# Shaping a nanobody against an acyl-CoA thioesterase

The target is an acyl-CoA thioesterase from Phycisphaerae bacteria. The site combines beta strands, carrying both hydrophobic and charged side chains, with a neighboring glycine-containing loop.

Target sequence: MAPETKGGAAASAPTPNAPTPTRGATRVRVRYCECDSMGVAHHASYVPWLEIGRTELLRATGVSYRTLESHGVFLVIVKLDVRYRRPIRYDDVVEVRTSVVGGSRVKIEHEYELVVVERDGEVKEEAVAAAATTLACVDGEGRVKELPGWLVAEETKRPRDGETK

Starting nanobody: QVQLVESGGGLVRTGGSLRLSCAASGSLFDENIWKWYRQAPGLQREWIATILLYSPNRYASSVEGRFTGSRENEETVYLYLNNLEPEDTAVYYCEVTDLETEETYWGQGTQVTVSS

None of these nanobodies has been made or assayed, so all structures and outcomes are computed. Residues are numbered sequentially along each chain, not by an antibody scheme. Every substitution is in the binder, and each trial builds on, and is compared with, the best design so far.

## The strands and the adjoining loop

Trial 1 combines Glu31Pro and Arg58Phe, and the modelled interaction gets weaker. Binder Glu31 forms a salt bridge with target Lys107 and a hydrogen bond with target Thr134; proline makes neither. Phenylalanine trades arginine's hydrogen bonds to the target's loop backbone for packing against target Val76 and Val138. The lost polar bonds may outweigh that packing.

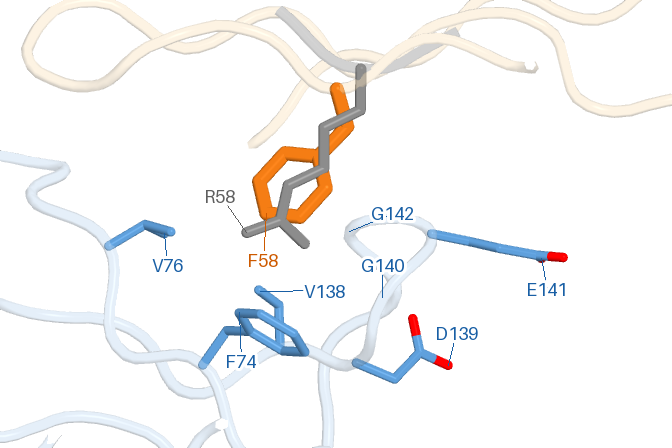
Arg58Phe near target Phe74, Val76 and Val138, with the old side chain gray, the new one orange and target residues blue. Dashes in these pictures mark polar contacts in a single prediction; the text follows the consensus of the predictions, so the two can differ.

In trial 2, Leu52Trp with Arg58Thr has a strongly negative predicted effect. No reliable pose emerges. Tryptophan may crowd target Val76, where leucine rests, while threonine is probably too short to replace arginine against target Phe74 and Gly140.

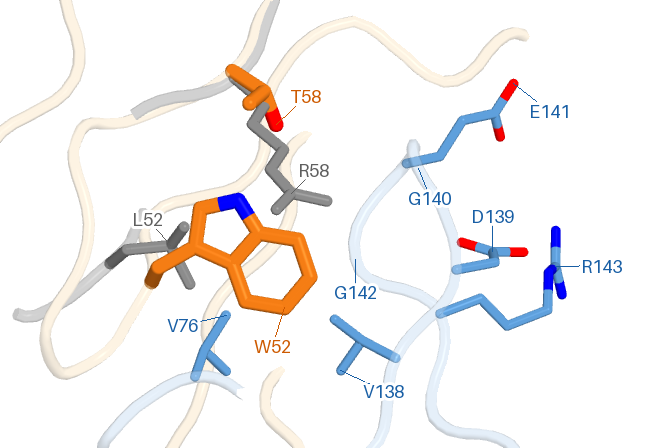
Arg58Thr and Leu52Trp laid onto the earlier design's pose, near target Val76 and Gly140.

Trial 3, Leu99Gln with Glu102Ile, is expected to hurt badly. The binder's placement becomes uncertain. Its Leu99 lies against target Val78, Ala136 and Val144, a nonpolar patch that may suit a polar amide poorly, whereas its Glu102 only grazes the target.

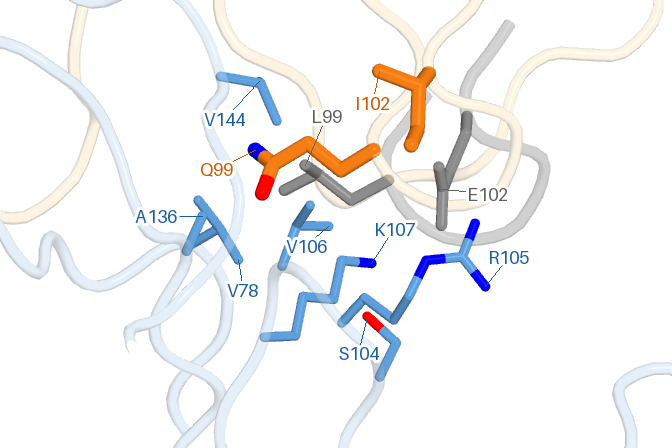
Leu99Gln and Glu102Ile near target Val106, Ala136 and Val144.

With Thr50Arg and Leu99Trp in trial 4, the modelled interaction gets much weaker, leaving no dependable structure. Binder Thr50 hydrogen-bonds to the backbone of target Glu141. A long arginine may not fit there, and tryptophan may overfill the leucine's patch.

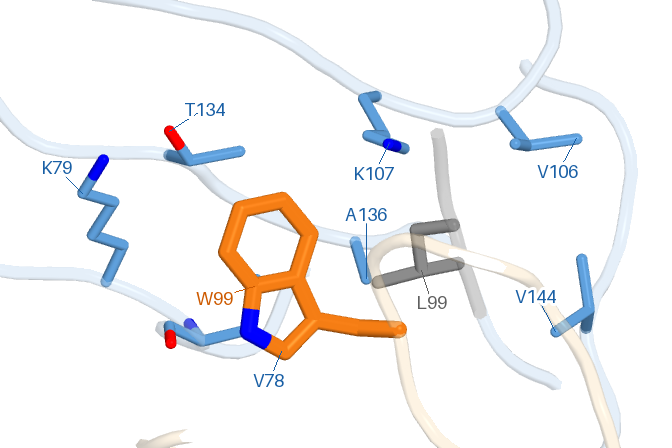
Leu99Trp among target Val78, Ala136 and Val144.

Trial 5 pairs Arg58Gly with Glu102Trp, and the predicted effect is strongly negative. Tryptophan reaches target Arg105, Val106, Lys145 and Glu146, but glycine gives up arginine's packing and hydrogen bonds. The binder shifts, and its Asp30 and Glu31 lose packing on the strands. New contacts at the edge apparently cannot compensate.

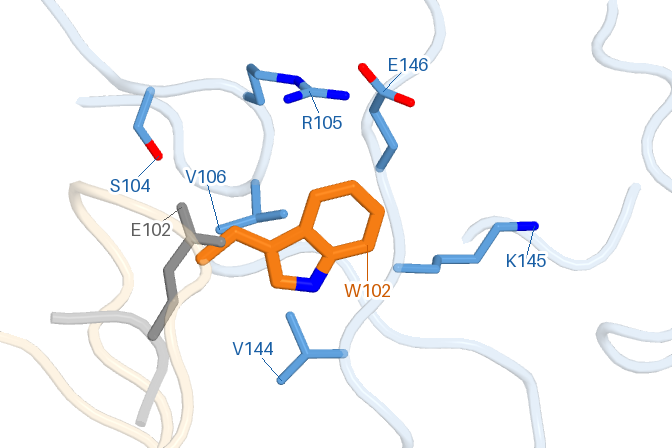
Glu102Trp beside target Arg105, Val106, Lys145 and Glu146.

Leu99Gln returns with Glu102Ser in trial 6 and is expected to hurt severely. The pose is again unresolved. Similar results with different partners at binder position 102 point toward the glutamine, though it is never tried alone.

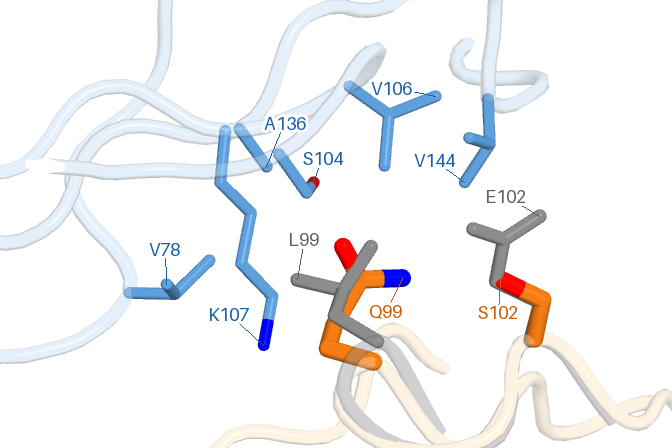
Leu99Gln and Glu102Ser near target Ser104, Ala136 and Val144.

Trial 7 combines Trp34Met and Arg58Phe, and the modelled interaction gets stronger. The phenyl ring covers target Phe74, Val76, Val138 and Gly140, a largely hydrophobic surface. Binder Ser55 also gains packing against target Val76 and a hydrogen bond to the backbone of target Ile77. Binder position 34 makes no lasting contact before or after, so any contribution is probably indirect. Both substitutions carry forward, and Glu31Pro now looks the likelier liability in trial 1.

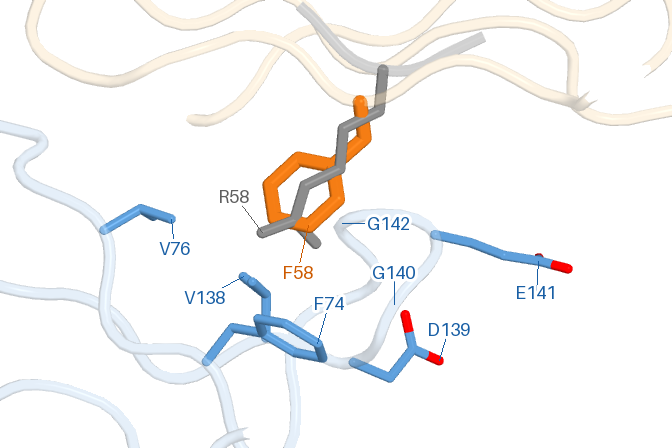
Arg58Phe beside target Phe74, Val76, Val138 and Gly140.

## CDR2 and its neighbors along the strands

For trial 8, Tyr54Gly with Glu100Asp, the predicted effect is strongly negative. No clear binding arrangement is found. Glycine removes a ring lying along target Ile77 through Leu80, and the shorter aspartate may struggle to keep glutamate's salt bridge with target Lys107.

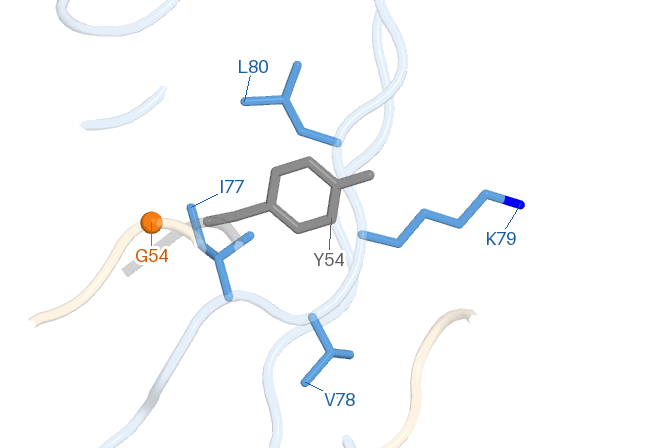
Tyr54Gly beside target Ile77 through Leu80.

Asp30Gly and Tyr54Arg, in trial 9, weaken the modelled interaction. Glycine loses the salt bridge to target Lys79. Arginine retains tyrosine's contacts with target Ile77 and Leu80 but not Val78 or Lys79, suggesting that a flexible, positive side chain covers this strand less well than a ring.

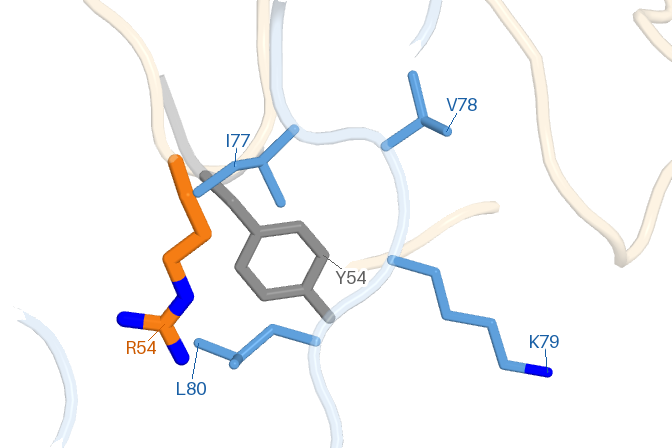
Tyr54Arg beside target Ile77 through Leu80.

Trial 10 makes Thr50Gly and Phe58Ser, which are expected to hurt greatly. The binder cannot be placed reliably. Both changes probably loosen its hold around the target's loop, one removing a hydrogen-bonding hydroxyl and the other an aromatic ring.

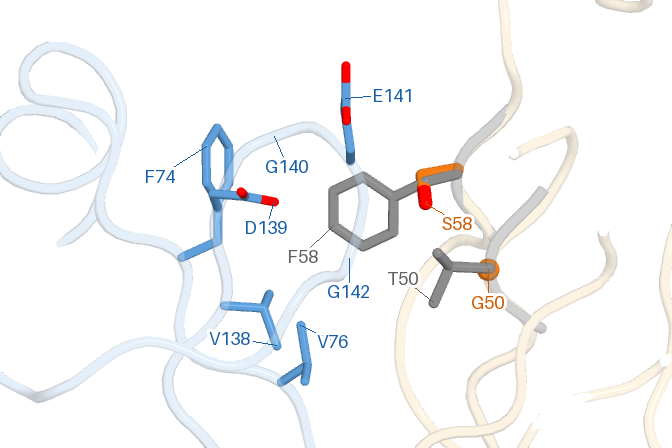
Phe58Ser and Thr50Gly near target Phe74, Val138 and Glu141.

In trial 11, Lys35Ser with Thr50Asn makes the modelled interaction far weaker, with no settled pose. Removing the lysine should ease repulsion from target Arg143, so the trouble may be that asparagine cannot reproduce threonine's fit against target Glu141 and Gly142.

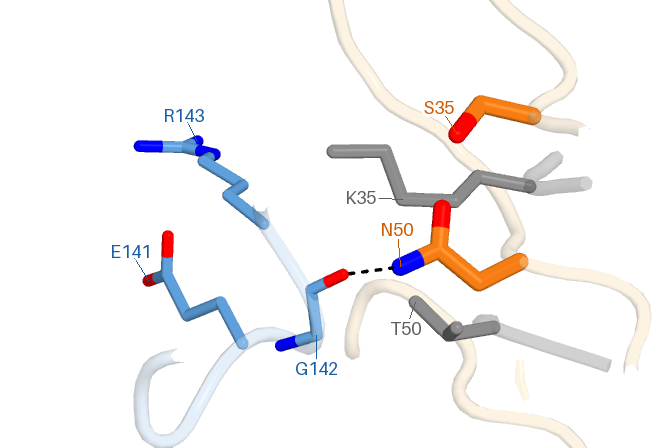
Thr50Asn and Lys35Ser near target Glu141, Gly142 and Arg143.

Ser55Trp and Leu99Phe give trial 12 a large negative predicted effect. The resulting geometry is uncertain. Either ring could cause crowding: tryptophan where serine approaches the backbone of target Ile77, or phenylalanine against target Ala136 and Val144.

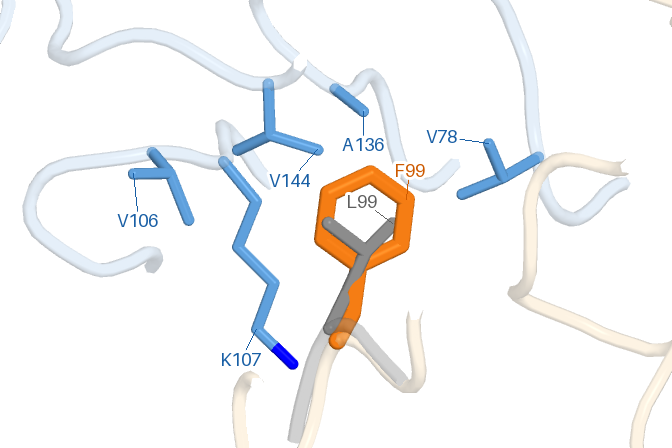
Leu99Phe among target Val78, Ala136 and Val144.

Trial 13, Tyr54Gln with Phe58Gly, is expected to hurt substantially. It yields no trustworthy pose, plausibly because the binder loses two rings at once, one along target Ile77 through Leu80 and one over target Phe74 and Val138.

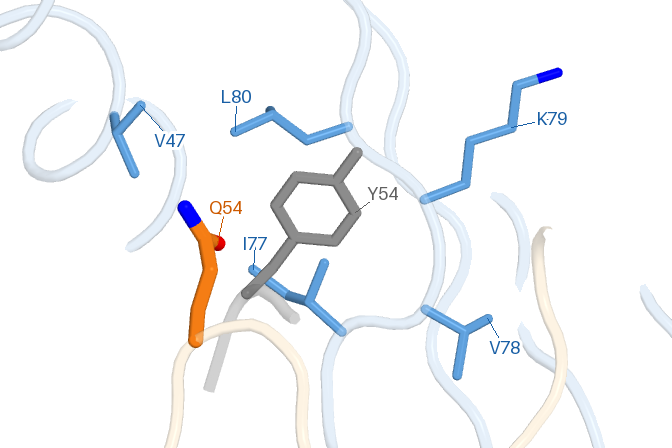
Tyr54Gln near target Ile77 through Leu80.

Trial 14 makes Phe29Ser and Ser55Asp, and the predicted effect is positive. Aspartate keeps serine's packing against target Val76 and its hydrogen bond to the backbone of target Ile77. Binder position 29 has no persistent contact in either form, so the contacts do not explain the gain. Both substitutions are kept.

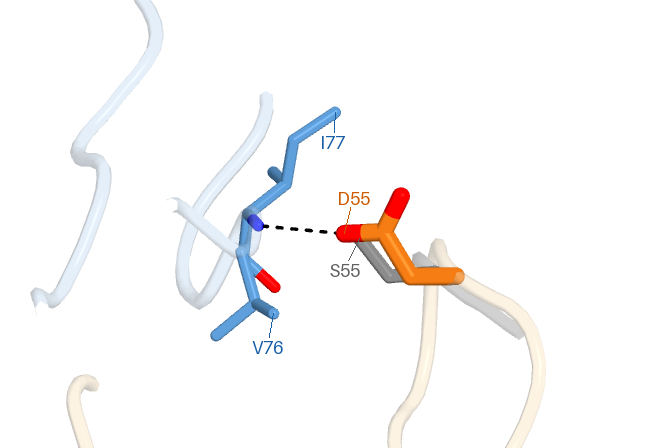
Ser55Asp beside target Val76 and Ile77.

## The hydrophobic patches flanking the loop

With Lys35Ser and Phe58Thr in trial 15, the modelled interaction gets weaker. Serine removes a positive charge near target Arg143, but threonine only brushes the loop and loses the ring's contacts with target Phe74, Val76 and Val138. That packing seems to matter more than any relief of repulsion.

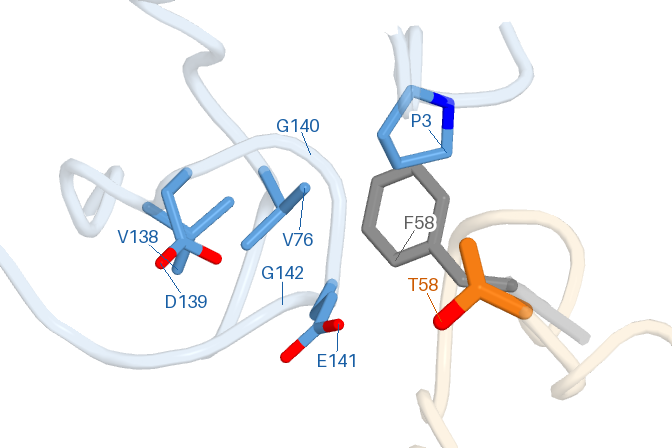
Phe58Thr near target Val76, Val138 and Gly140.

Trial 16 pairs Tyr54Val with Phe58Thr, for a strongly negative predicted effect. Unlike in the previous trial, no convincing pose remains. This suggests that valine, although hydrophobic, is too short to replace tyrosine along the target's strand.

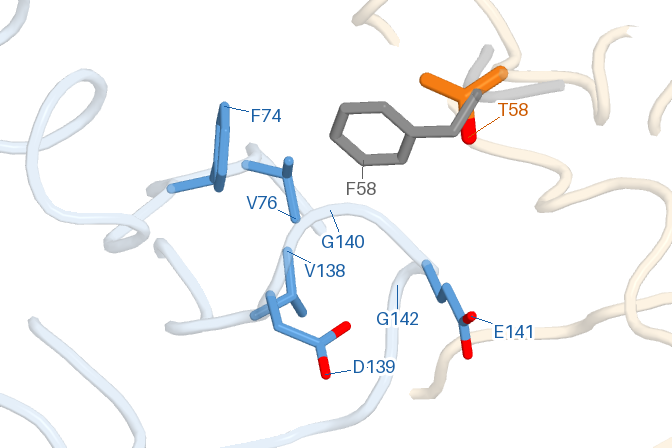
Phe58Thr near target Phe74, Val76 and Val138.

Leu52Phe and Phe58Trp, in trial 17, are expected to help. Binder Phe52 rests on target Val76, as leucine does. Tryptophan keeps the smaller ring's contacts and extends to target Ala2 and Pro3. Nearby packing adjusts, with binder Leu99 exchanging target Val78 for Val106. Broader aromatic coverage is a plausible cause, though the two substitutions cannot be separated. Both carry forward.

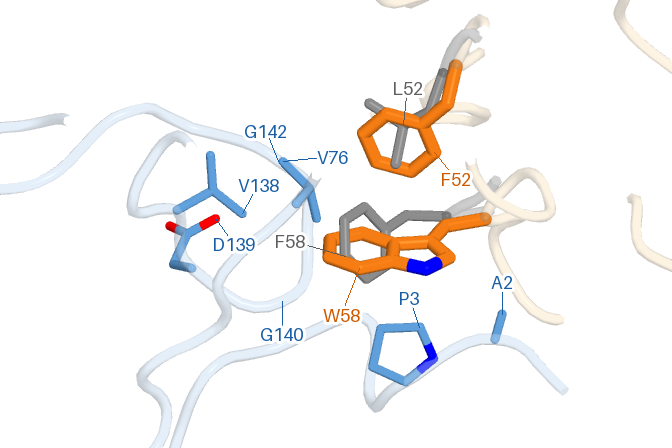
Phe58Trp and Leu52Phe near target Ala2, Pro3, Val76 and Val138.

In trial 18, Asn57Ser with Leu99Ala leaves the modelled interaction about the same, and neither is kept. Binder position 57 makes no stable contact either way. Alanine touches target Lys107 in place of Val106, Ala136 and Val144. Leucine's packing thus appears dispensable here, so earlier setbacks may reflect added polarity, bulk or the accompanying substitutions.

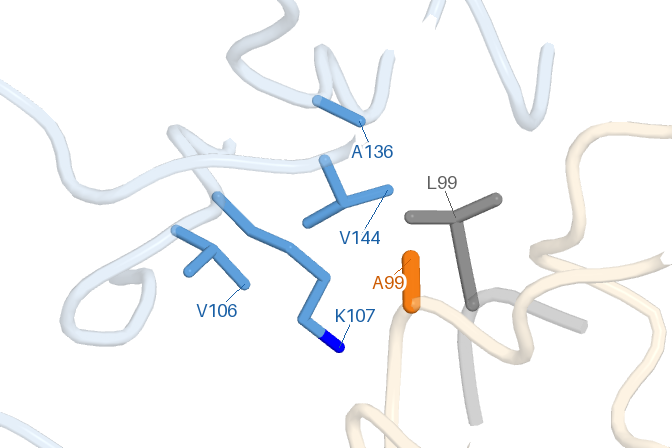
Leu99Ala near target Val106, Lys107, Ala136 and Val144.

## The whole interface

The best design overall comes from trial 17, and its modelled interaction is far stronger than the starting nanobody's. It carries Phe29Ser, Trp34Met, Leu52Phe, Ser55Asp and Arg58Trp.

Final sequence: QVQLVESGGGLVRTGGSLRLSCAASGSLSDENIMKWYRQAPGLQREWIATIFLYDPNWYASSVEGRFTGSRENEETVYLYLNNLEPEDTAVYYCEVTDLETEETYWGQGTQVTVSS

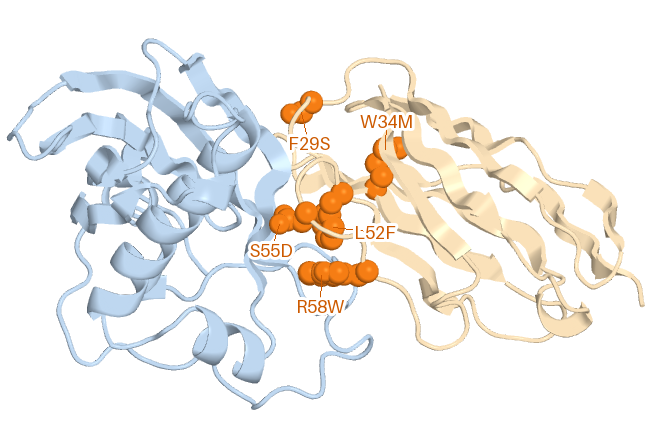
The final complex, with the target pale blue, the binder pale orange and side chains that differ from the start as orange spheres.

The predictions favor aromatic coverage from the binder's CDR2: tryptophan or phenylalanine at 58 over target Phe74, Val76 and Val138, tyrosine at 54 along target Ile77 through Leu80, and phenylalanine or leucine at 52. They also favor compact polar side chains that bond to the target's backbone, such as binder Thr50 and Asp55, and keeping binder Asp30, Glu31 and Glu100 opposite target Lys79 and Lys107. Binder position 99 appears to suit a modest nonpolar residue, leucine or alanine.

The predictions argue against shrinking the rings at binder positions 54 and 58, removing the salt bridges, replacing Thr50, or putting glutamine at 99 or bulky rings at 55 or 99. Because every trial changes two residues, these preferences remain inferences.